The target was a nucleotidyltransferase family protein from Hyphomicrobiales, possibly a single domain of it. The site combined its N-terminal segment and first helix, a second helix running into a loop, and a short strand.

Target sequence: MTTFSMIREFADKLERMAACLNKLDEEWMVFGGAALALHGIASHPLKDVDVVLTDAAAVQLNRMFSWENHADRNSDRFRSVFLFRPDFGAVPVELLGGFKVKKNEDWISVDCSDTVSVVVGAQSVFIPTRSRLASIFRLCGREKDLHRARLLAHPR

The binder was a nanobody (VHH) that started as: EVQLVESGGGLVQPGRSLTLSCAASGFNGVPNEMGWYRQAPGKQRELVAAIVDDGPYYADSVKGRFTISRDNAKNSIYLQMNSLRPEDTALYYCALEGFTVEDNILGLNLYWGQGTQVTVSS

This is the structural model for those sequences.
């Protein structure tokens, strides 16, 4: 019997991705909507997984897998040195090295600091603490990001 | 304790309609998905319709005849079954799948109701 579940696909994707990333001796963290869900706060949808890498992790992954680097410097709001889109299944994954967000006239780095872990199957998945995640959402500043930051301040 | 309570089943003639309801209680995890499954005598349980993140899903055998909807305020789902056929005769189950994160562990949970019988017969 086939069971259709985006929740199961999301969890399986996280585990497969983490199995790959945890082979590195480098930090990484899931952020964005997926990290919000892993803190137990649903604001939906579970459509993608965004990951911040250290520079060393991004260089090592590029060497190991020769994934195409989709980094694009034309964005007015976001940039990175590396952007990988590996295929871990139906839910898209983006891995970002050297990730920065524009705030006023400055480009602010988003690093892998202030994390906690969540066990997903056999793997540890790293996410920012709630306060760090709220700060990242406020930095990103889109309407959806600001809403997500408010959910972290006032969870139900 | 998680409870899924189905209602709305019955005996109807071919071509008629029924509305199934399922109310969920006791599950606080988010996100979650809910759906309807059915099991006909001698057959395996099959997915009929689900409310998932990117919209409703329907099995091919019921597309165009069945409509699933969800009322998040009541944590309930509904299945409008139109143009019923004898082949739709089955025990219909409500299901809830969700995850929780407790003590920093993600747990996948799948819960089933007791089922409500739909019989389509002359």
């Amino acid at each position: 019997m086939t069971t259709f579940s985006m929740i199961r696909e999301f969890a399986d994707k996280l585990e497969r991705m983490a199995a790959c990333l945890n082979k590195l001796d480098e930090e990484w963290m899931v952020f964005g909507g997926a990290a919000l869900a892993l803190h137990g706060i649903a604001s939906h949808p579970l459509k993608d997984v965004d990951v911040v890498l250290t520079d060393a992790a991004a260089v090592q992954l590029n060497r190991m897998f020769s994934w195409e680097n989709h980094a694009d410097r034309n964005s007015d709001r976001f940039r990175s040195v590396f952007l990988f889109r590996p295929d871990f299944g139906a839910v898209p994954v983006e891995l970002l090295g050297g990730f920065k967000v524009k705030k006023n006239e400055d480009w602010i780095s988003v690093d892998c600091s202030d994390t906690v872990s969540v066990v997903v199957g056999a793997q540890s998945v790293f996410i920012p603490t709630r306060s760090r995640l709220a700060s990242i959402f406020r930095l990103c500043g889109r309407e959806k990001d600001l809403h997500r930051a408010r959910l972290l301040a006032h969870p139900r | 304790e998680v409870q899924l309570v189905e209602s709305g089943g019955g005996l109807v003639q071919p071509g008629r309609s029924l509305t199934l309801s399922c109310a969920a209680s006791g599950f606080n995890g988010v996100p979650n998905e809910m759906g309807w499954y059915r099991q006909a005598p001698g057959k395996q349980r099959e997915l009929v319709a689900a409310i998932v993140d990117d919209g409703p899903y329907y099995a091919d055998s019921v597309k165009g005849r069945f409509t699933i909807s969800r009322d998040n305020a009541k944590n309930s789902i509904y299945l409008q079954m139109n143009s019923l056929r004898p082949e739709d005769t089955a025990l219909y189950y409500c299901a809830l799948e969700g995850f929780t994160v407790e003590d920093n562990i993600l747990g996948l949970n799948l819960y089933w109701g007791q089922g409500t019988q739909v019989t389509v017969s002359s």

All structures and outcomes here were computed, so experiments might show different effects on binding. Numbering runs sequentially along each chain, without an antibody scheme.

Initially, the binder's CDR1 lay against the target's first helix and loop, with binder E33 hydrogen-bonding to target S5 and the backbone of M6 and I7. CDR2 also reached the loop, CDR3 spanned the helices and strand, and the framework covered the N-terminus. Each round modified the incumbent, meaning the best design so far.

## Round 1: positions 31, 52 and 99

The changes were P to I at position 31 (CDR1), V to L at position 52 (CDR2) and F to M at position 99 (CDR3). The proline had rested on target I7 and L46, the valine on M6, and the phenylalanine on I7, F10 and A37.

The modelled interface deteriorated sharply. No reliable pose emerged, so contacts could not identify the responsible change.

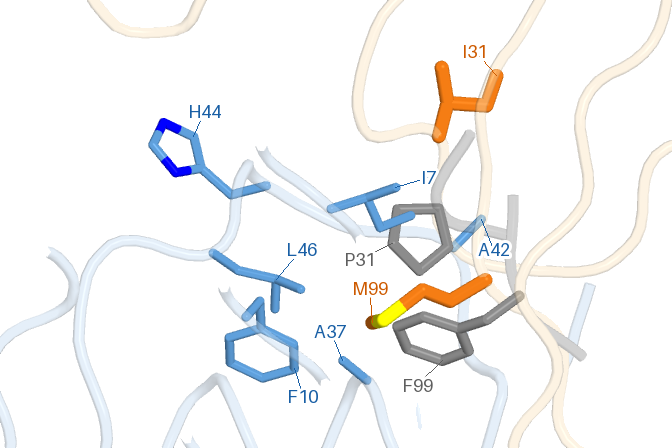
F to M at position 99 and P to I at position 31 near target I7, F10 and L46, with old side chains gray, new ones orange and target residues blue. Each close-up shows one of several predicted models, with close polar atoms joined by dashes; the text counts only contacts that most of the models share.

## Round 2: positions 31, 32 and 98

This round combined P to N at position 31, N to H at position 32 and, in CDR3, G to R at position 98. The proline had contacted target I7 and L46, while the other two only grazed I7.

The set was predicted to be neutral, and the incumbent stayed. Binder N31 hydrogen-bonded to the backbone of target S43, perhaps offsetting lost packing, while the histidine and arginine remained peripheral.

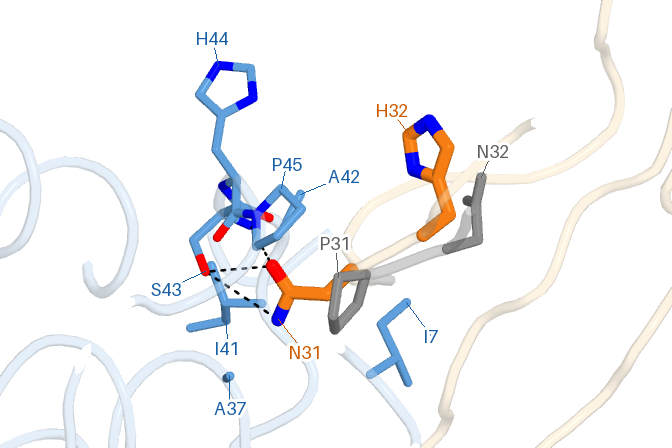
P to N at position 31 and N to H at position 32, near target I7 and S43.

## Round 3: positions 31, 97 and 101

P to F at position 31 came with two CDR3 changes, E to S at position 97 and V to P at position 101. The proline had met target I7 and L46, and the valine L38 and V118. The glutamate had hydrogen-bonded to target S5 and formed a salt bridge with R8.

A large predicted loss followed, with no dependable pose. Serine cannot form that salt bridge and proline might have distorted CDR3, but neither was tested alone.

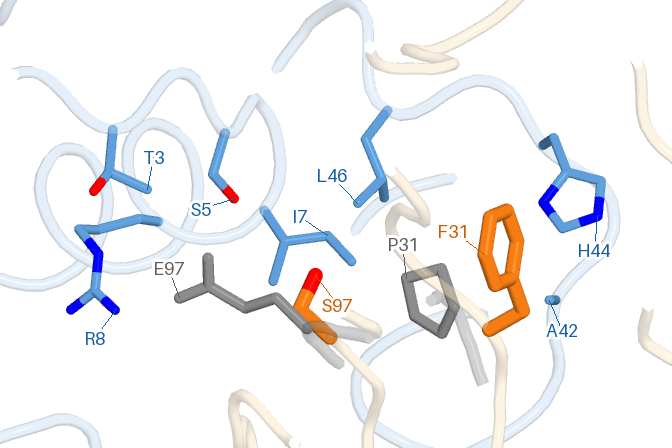
P to F at position 31 and E to S at position 97, overlaid on the earlier pose near target S5, I7 and R8.

## Round 4: positions 32, 101 and 105

Next came N to D at position 32, V to I at position 101 and I to L at position 105. The asparagine had brushed target I7, while in CDR3 the valine had contacted target L38 and V118, and the isoleucine V119.

The variant was far inferior by the score. Binder L105 retained target V119, but binder I101 kept only target L38. The aspartate made glancing contacts, and neighbouring binder E33 lost its bond to the target I7 backbone. Adjacent negative charges may have unsettled CDR1.

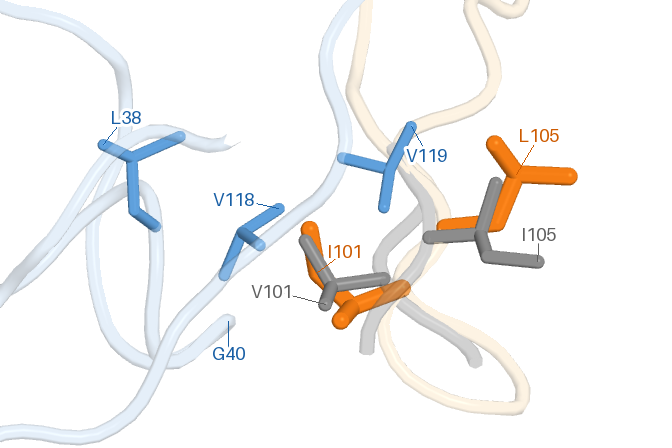
V to I at position 101 and I to L at position 105, near target L38, V118 and V119.

## Round 5: positions 31 and 104

P to I at position 31 was paired with N to G at position 104 in CDR3. The proline had lain against target I7 and L46, and the asparagine had shared a backbone hydrogen bond with target V119.

The pair was predicted to be deleterious. Glycine preserved that bond, but the isoleucine found no stable contact, and binder E33 lost its bonds to the backbone of target M6 and I7. That suggested trouble in CDR1.

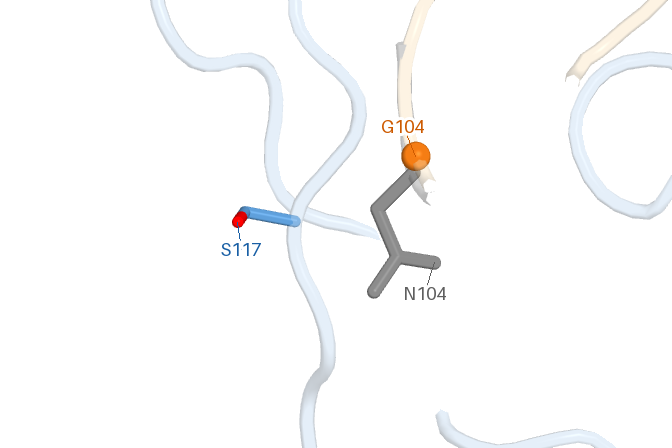
N to G at position 104, near target S117.

## Round 6: positions 30 and 97

The changes were V to G at position 30 in CDR1 and E to D at position 97. The valine had covered target G40, I41 and A42, and the glutamate had engaged target S5 and R8.

The modelled interface improved, and both changes entered the incumbent. Binder D97 kept the hydrogen bond and salt bridge while also packing against target R8, and the glycine only skimmed the loop. Smaller side chains may have allowed a closer fit, though their contributions were not separated.

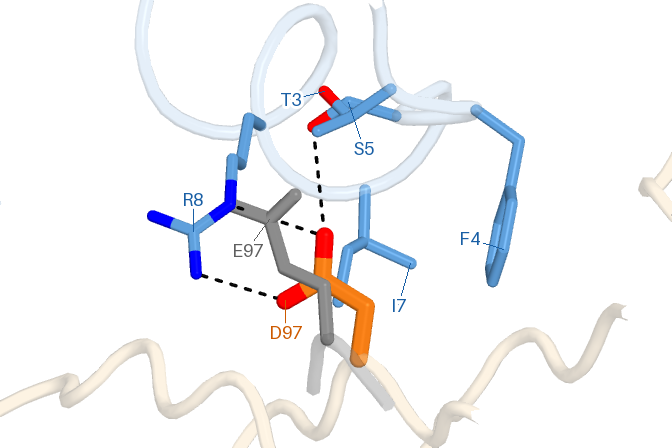
E to D at position 97, near target S5 and R8.

## Round 7: positions 30 and 97

This round tried G to Y at position 30 and D to N at position 97. The glycine had grazed target G40 and A42, while the aspartate had held target S5 and R8.

The result was less likely to bind, by the model. Tyrosine packed against target A42, but asparagine contacted target F4 and lost both polar interactions. Removing the charge without adequate compensation was a plausible cause.

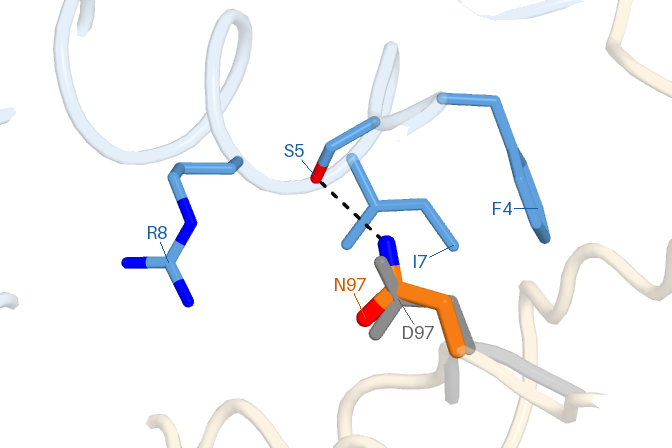
D to N at position 97, near target F4, S5 and R8.

## Round 8: positions 34, 50 and 106

M to I at position 34 (CDR1) and A to Y at position 50 (CDR2) accompanied L to I at position 106 (CDR3). Only the leucine had made steady contacts, pairing backbones with target V119 and resting on V120.

The predicted loss was large, and the binder could not be confidently placed. With no contacts to inspect, the cause remained open.

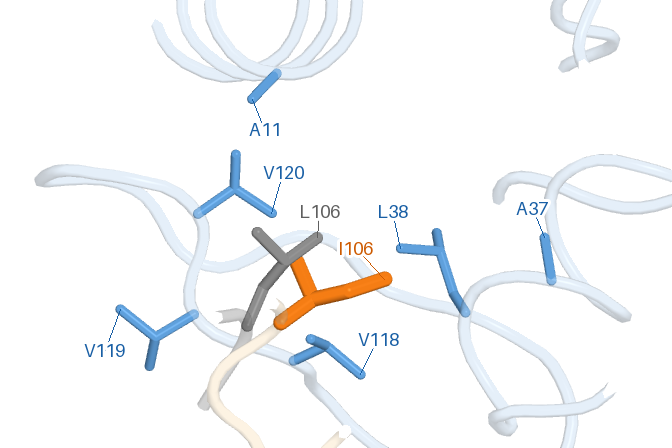
L to I at position 106, near target L38, V119 and V120.

## Round 9: positions 29, 31 and 104

The changes were G to R at position 29, P to L at position 31 and N to G at position 104. In CDR1, the glycine had skimmed target G40 and A42, and the proline by now sat on target A37, I41 and A42. The asparagine had paired backbones with target V119.

The modelled interface held about level, leaving the incumbent in place. Arginine bonded to the target R156 backbone, leucine covered target I7, A42 and L46, and glycine kept the strand pairing. Leucine apparently offered a comparable hydrophobic surface to proline.

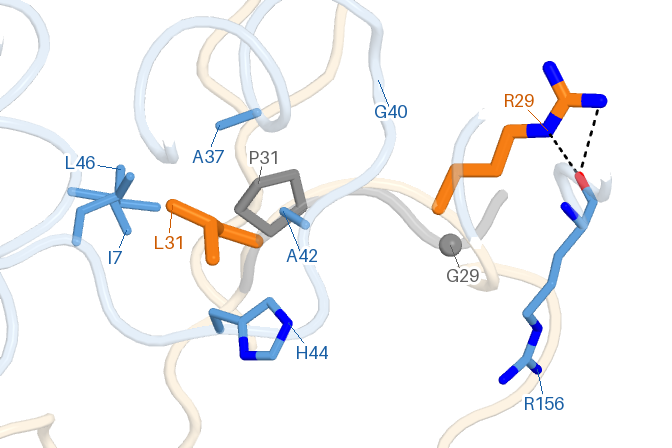
P to L at position 31 and G to R at position 29, near target I7, A42, L46 and R156.

## Round 10: positions 52, 55 and 104

Two CDR2 changes, V to L at position 52 and G to R at position 55, joined N to G at position 104. The valine had touched target F4, the glycine nothing consistently, and the asparagine the target V119 backbone.

This was predicted to be beneficial, and all three were carried forward. Leucine reached target M6 and I7, while arginine bonded to the target L46 backbone and lay along K47. The strand bond survived. Longer reach from CDR2 probably helped, although no change was isolated.

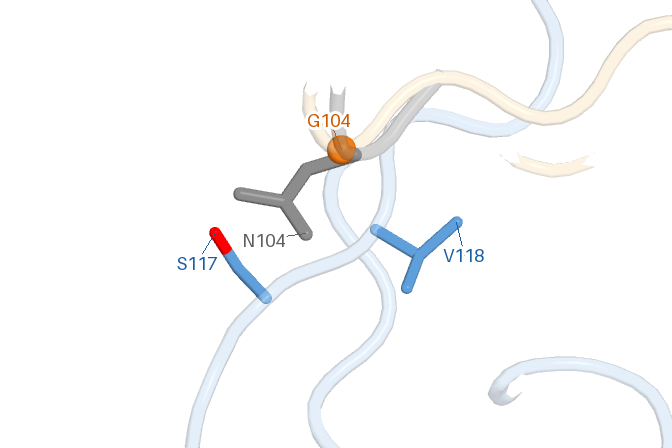
N to G at position 104, near target S117 and V118.

## Round 11: positions 31 and 55

P to I at position 31 was combined with R to D at position 55. The proline had packed against target A37, A42 and L46, and the arginine had engaged target L46 and K47.

By the model, the variant was much less likely to bind. Both new residues hardly reached the target, and binder D53 lost its hydrogen bonds to target H44 and L46. The hold on the target loop seemed to loosen from both sides.

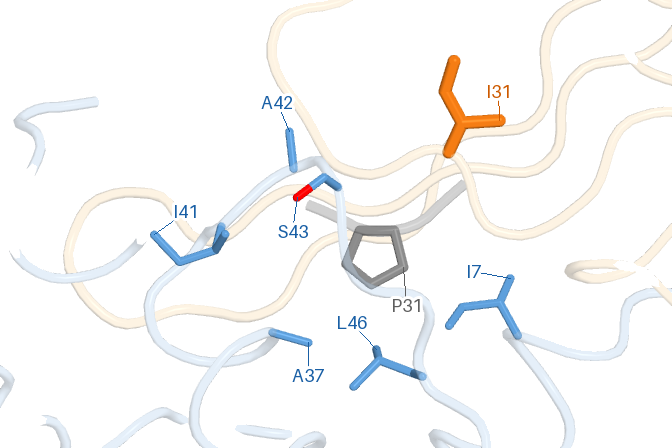
P to I at position 31, near target A37, A42 and L46.

## Round 12: positions 55 and 99

Here R to D at position 55 came with F to M at position 99. The arginine had met target L46 and K47, and the phenylalanine target I7, F10, A11 and A37.

There was no clear predicted gain or loss, so the incumbent stood. Aspartate formed a salt bridge with target K47, and methionine kept most of the hydrophobic packing. Since aspartate was tolerated here, isoleucine at position 31 became the likelier culprit in round 11.

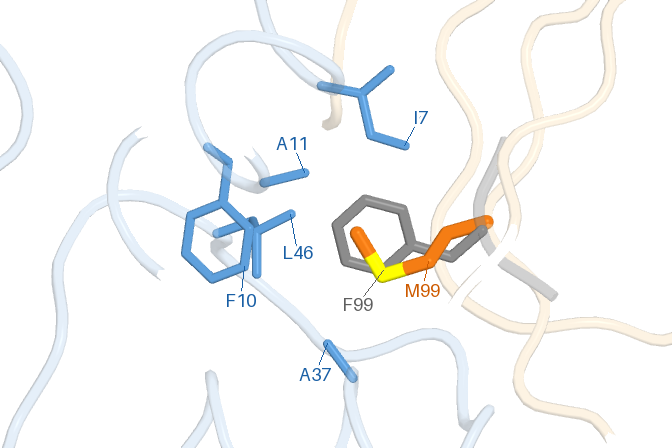
F to M at position 99, near target I7, F10, A11 and A37.

## Round 13: positions 55 and 106

The changes were R to Y at position 55 and L to I at position 106. The arginine had contacted target L46 and K47, and the leucine target V119 and V120.

The modelled interface deteriorated greatly. Tyrosine made only fleeting contacts. Isoleucine stayed on the strand and picked up target L38 and V118, just as binder V101 lost them. Competition within CDR3 and the missing arginine bond could both have contributed.

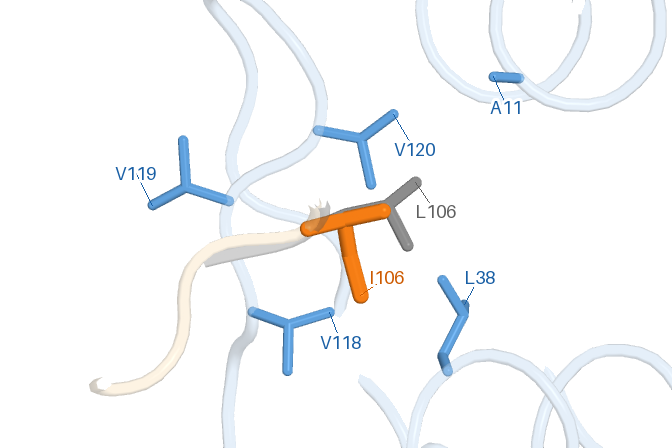
L to I at position 106, near target L38, V118, V119 and V120.

## Round 14: positions 50, 53 and 98

This round made A to K at position 50, D to P at position 53 and G to D at position 98. The alanine had brushed target M6, and the glycine I7. The CDR2 aspartate had hydrogen-bonded to target H44 and the L46 backbone, also packing against H44 and P45.

The combination was predicted to be strongly deleterious. Lysine bonded to the target F4 backbone, but proline kept only target P45, and the new aspartate found no steady partner. Binder L52 and R55 also lost interactions, suggesting that CDR2 had been displaced.

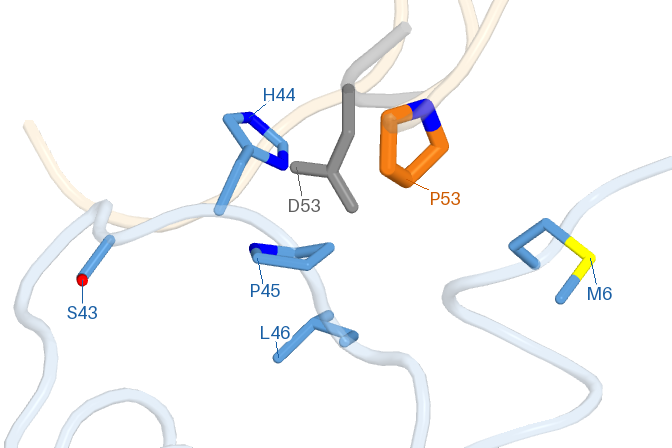
D to P at position 53, near target H44, P45 and L46.

## Round 15: positions 31, 55 and 105

P to I at position 31 and R to D at position 55 were joined by I to T at position 105. The proline had contacted target A37, A42 and L46, the arginine L46 and K47, and the isoleucine, lightly, V118 and V119.

By the score, this was far inferior. Threonine packed against target V119, but the other two were largely disengaged, and binder D53 again lost its hydrogen bonds. Isoleucine branches close to the backbone, which may explain why it suited position 31 less than leucine or asparagine did.

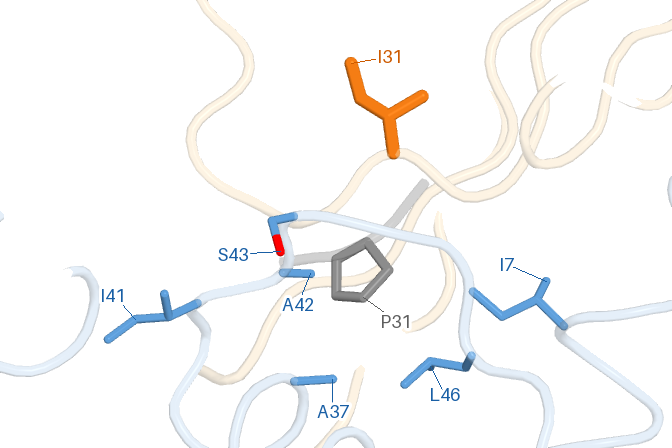
P to I at position 31, near target I7, A37, A42 and L46.

## Round 16: positions 108 and 109

Both changes fell in CDR3: L to E at position 108 and N to W at position 109. The leucine had leaned on target I7 and R8, and the asparagine had grazed R8.

The outcome was a large predicted loss without a trustworthy pose. A charge beside hydrophobic target I7, or tryptophan's bulk, may have outweighed any attraction to R8.

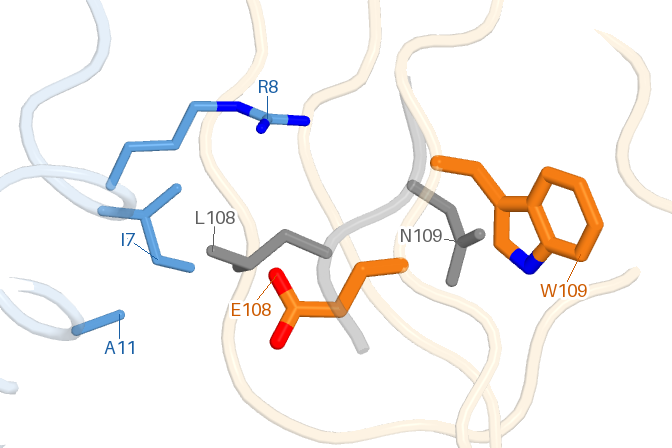
L to E at position 108 and N to W at position 109, overlaid on the earlier pose near target I7, R8 and A11.

## Round 17: positions 30 and 104

The changes were G to F at position 30 and G to I at position 104. These glycines had formed backbone hydrogen bonds with target G40 and V119, respectively.

Binding became far less likely, by the model, and no pose was convincing. Both positions had accommodated side chains before, so these particular shapes may have fitted poorly, but there were no contacts to confirm it.

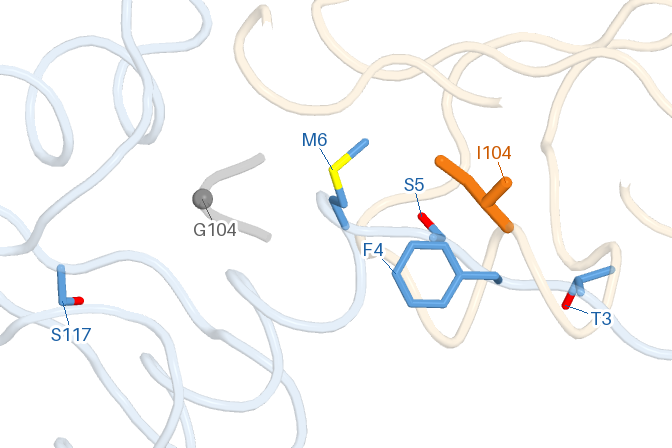
G to I at position 104, overlaid on the earlier pose with target T3 through M6 and S117.

## Round 18: positions 55, 97 and 99

This round combined R to D at position 55, D to L at position 97 and F to M at position 99. The arginine had engaged target L46 and K47, the aspartate S5, I7 and R8, and the phenylalanine I7, F10, A11 and A37.

The trio was predicted to be neutral and was not adopted. Binder D55 formed a salt bridge with target K47, and methionine covered target F10, A37 and L38. Leucine packed against target F4, I7 and R8, perhaps compensating for the lost polar bonds as asparagine had not.

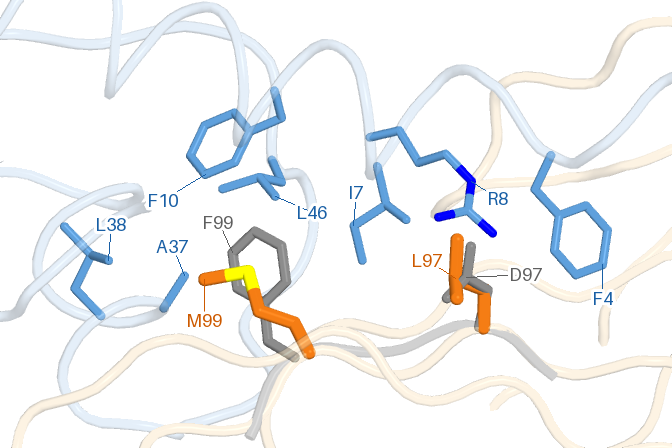
F to M at position 99 and D to L at position 97, near target F4, I7, R8 and F10.

The best design came from round 10 and was far superior to the start by the score, with a confidently predicted interface. It carried V to G at position 30, V to L at position 52, G to R at position 55, E to D at position 97 and N to G at position 104.

Final sequence: EVQLVESGGGLVQPGRSLTLSCAASGFNGGPNEMGWYRQAPGKQRELVAAILDDRPYYADSVKGRFTISRDNAKNSIYLQMNSLRPEDTALYYCALDGFTVEDGILGLNLYWGQGTQVTVSS

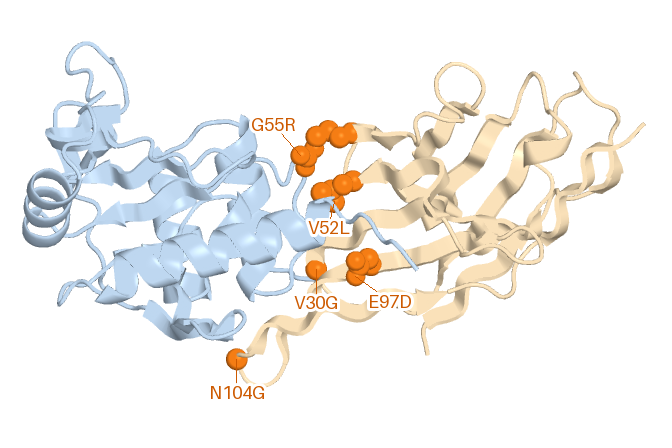
The final complex, with the target pale blue, the binder pale orange and side chains differing from the start as orange spheres.

Overall, the predictions favored hydrophobic binder residues over the target's helices: F or M at position 99, supported by L52, V101 and L108. Around them, they favored polar anchors, with binder E33 on target S5 through I7 and binder D53 on target H44 and L46. Position 97 did best with aspartate facing target R8, though leucine was tolerated, and position 55 accepted arginine or aspartate beside target K47. Binder G104 and L106 paired backbones with target V119, while compact G30 and P31 fitted against the target loop.

The predictions argued most consistently against isoleucine at position 31 and against disturbing the hydrogen bonds of binder E33 or D53. Isoleucine at 104 or 106, proline at 53 or 101, and glutamate at 108 also accompanied large predicted losses, though always alongside other changes.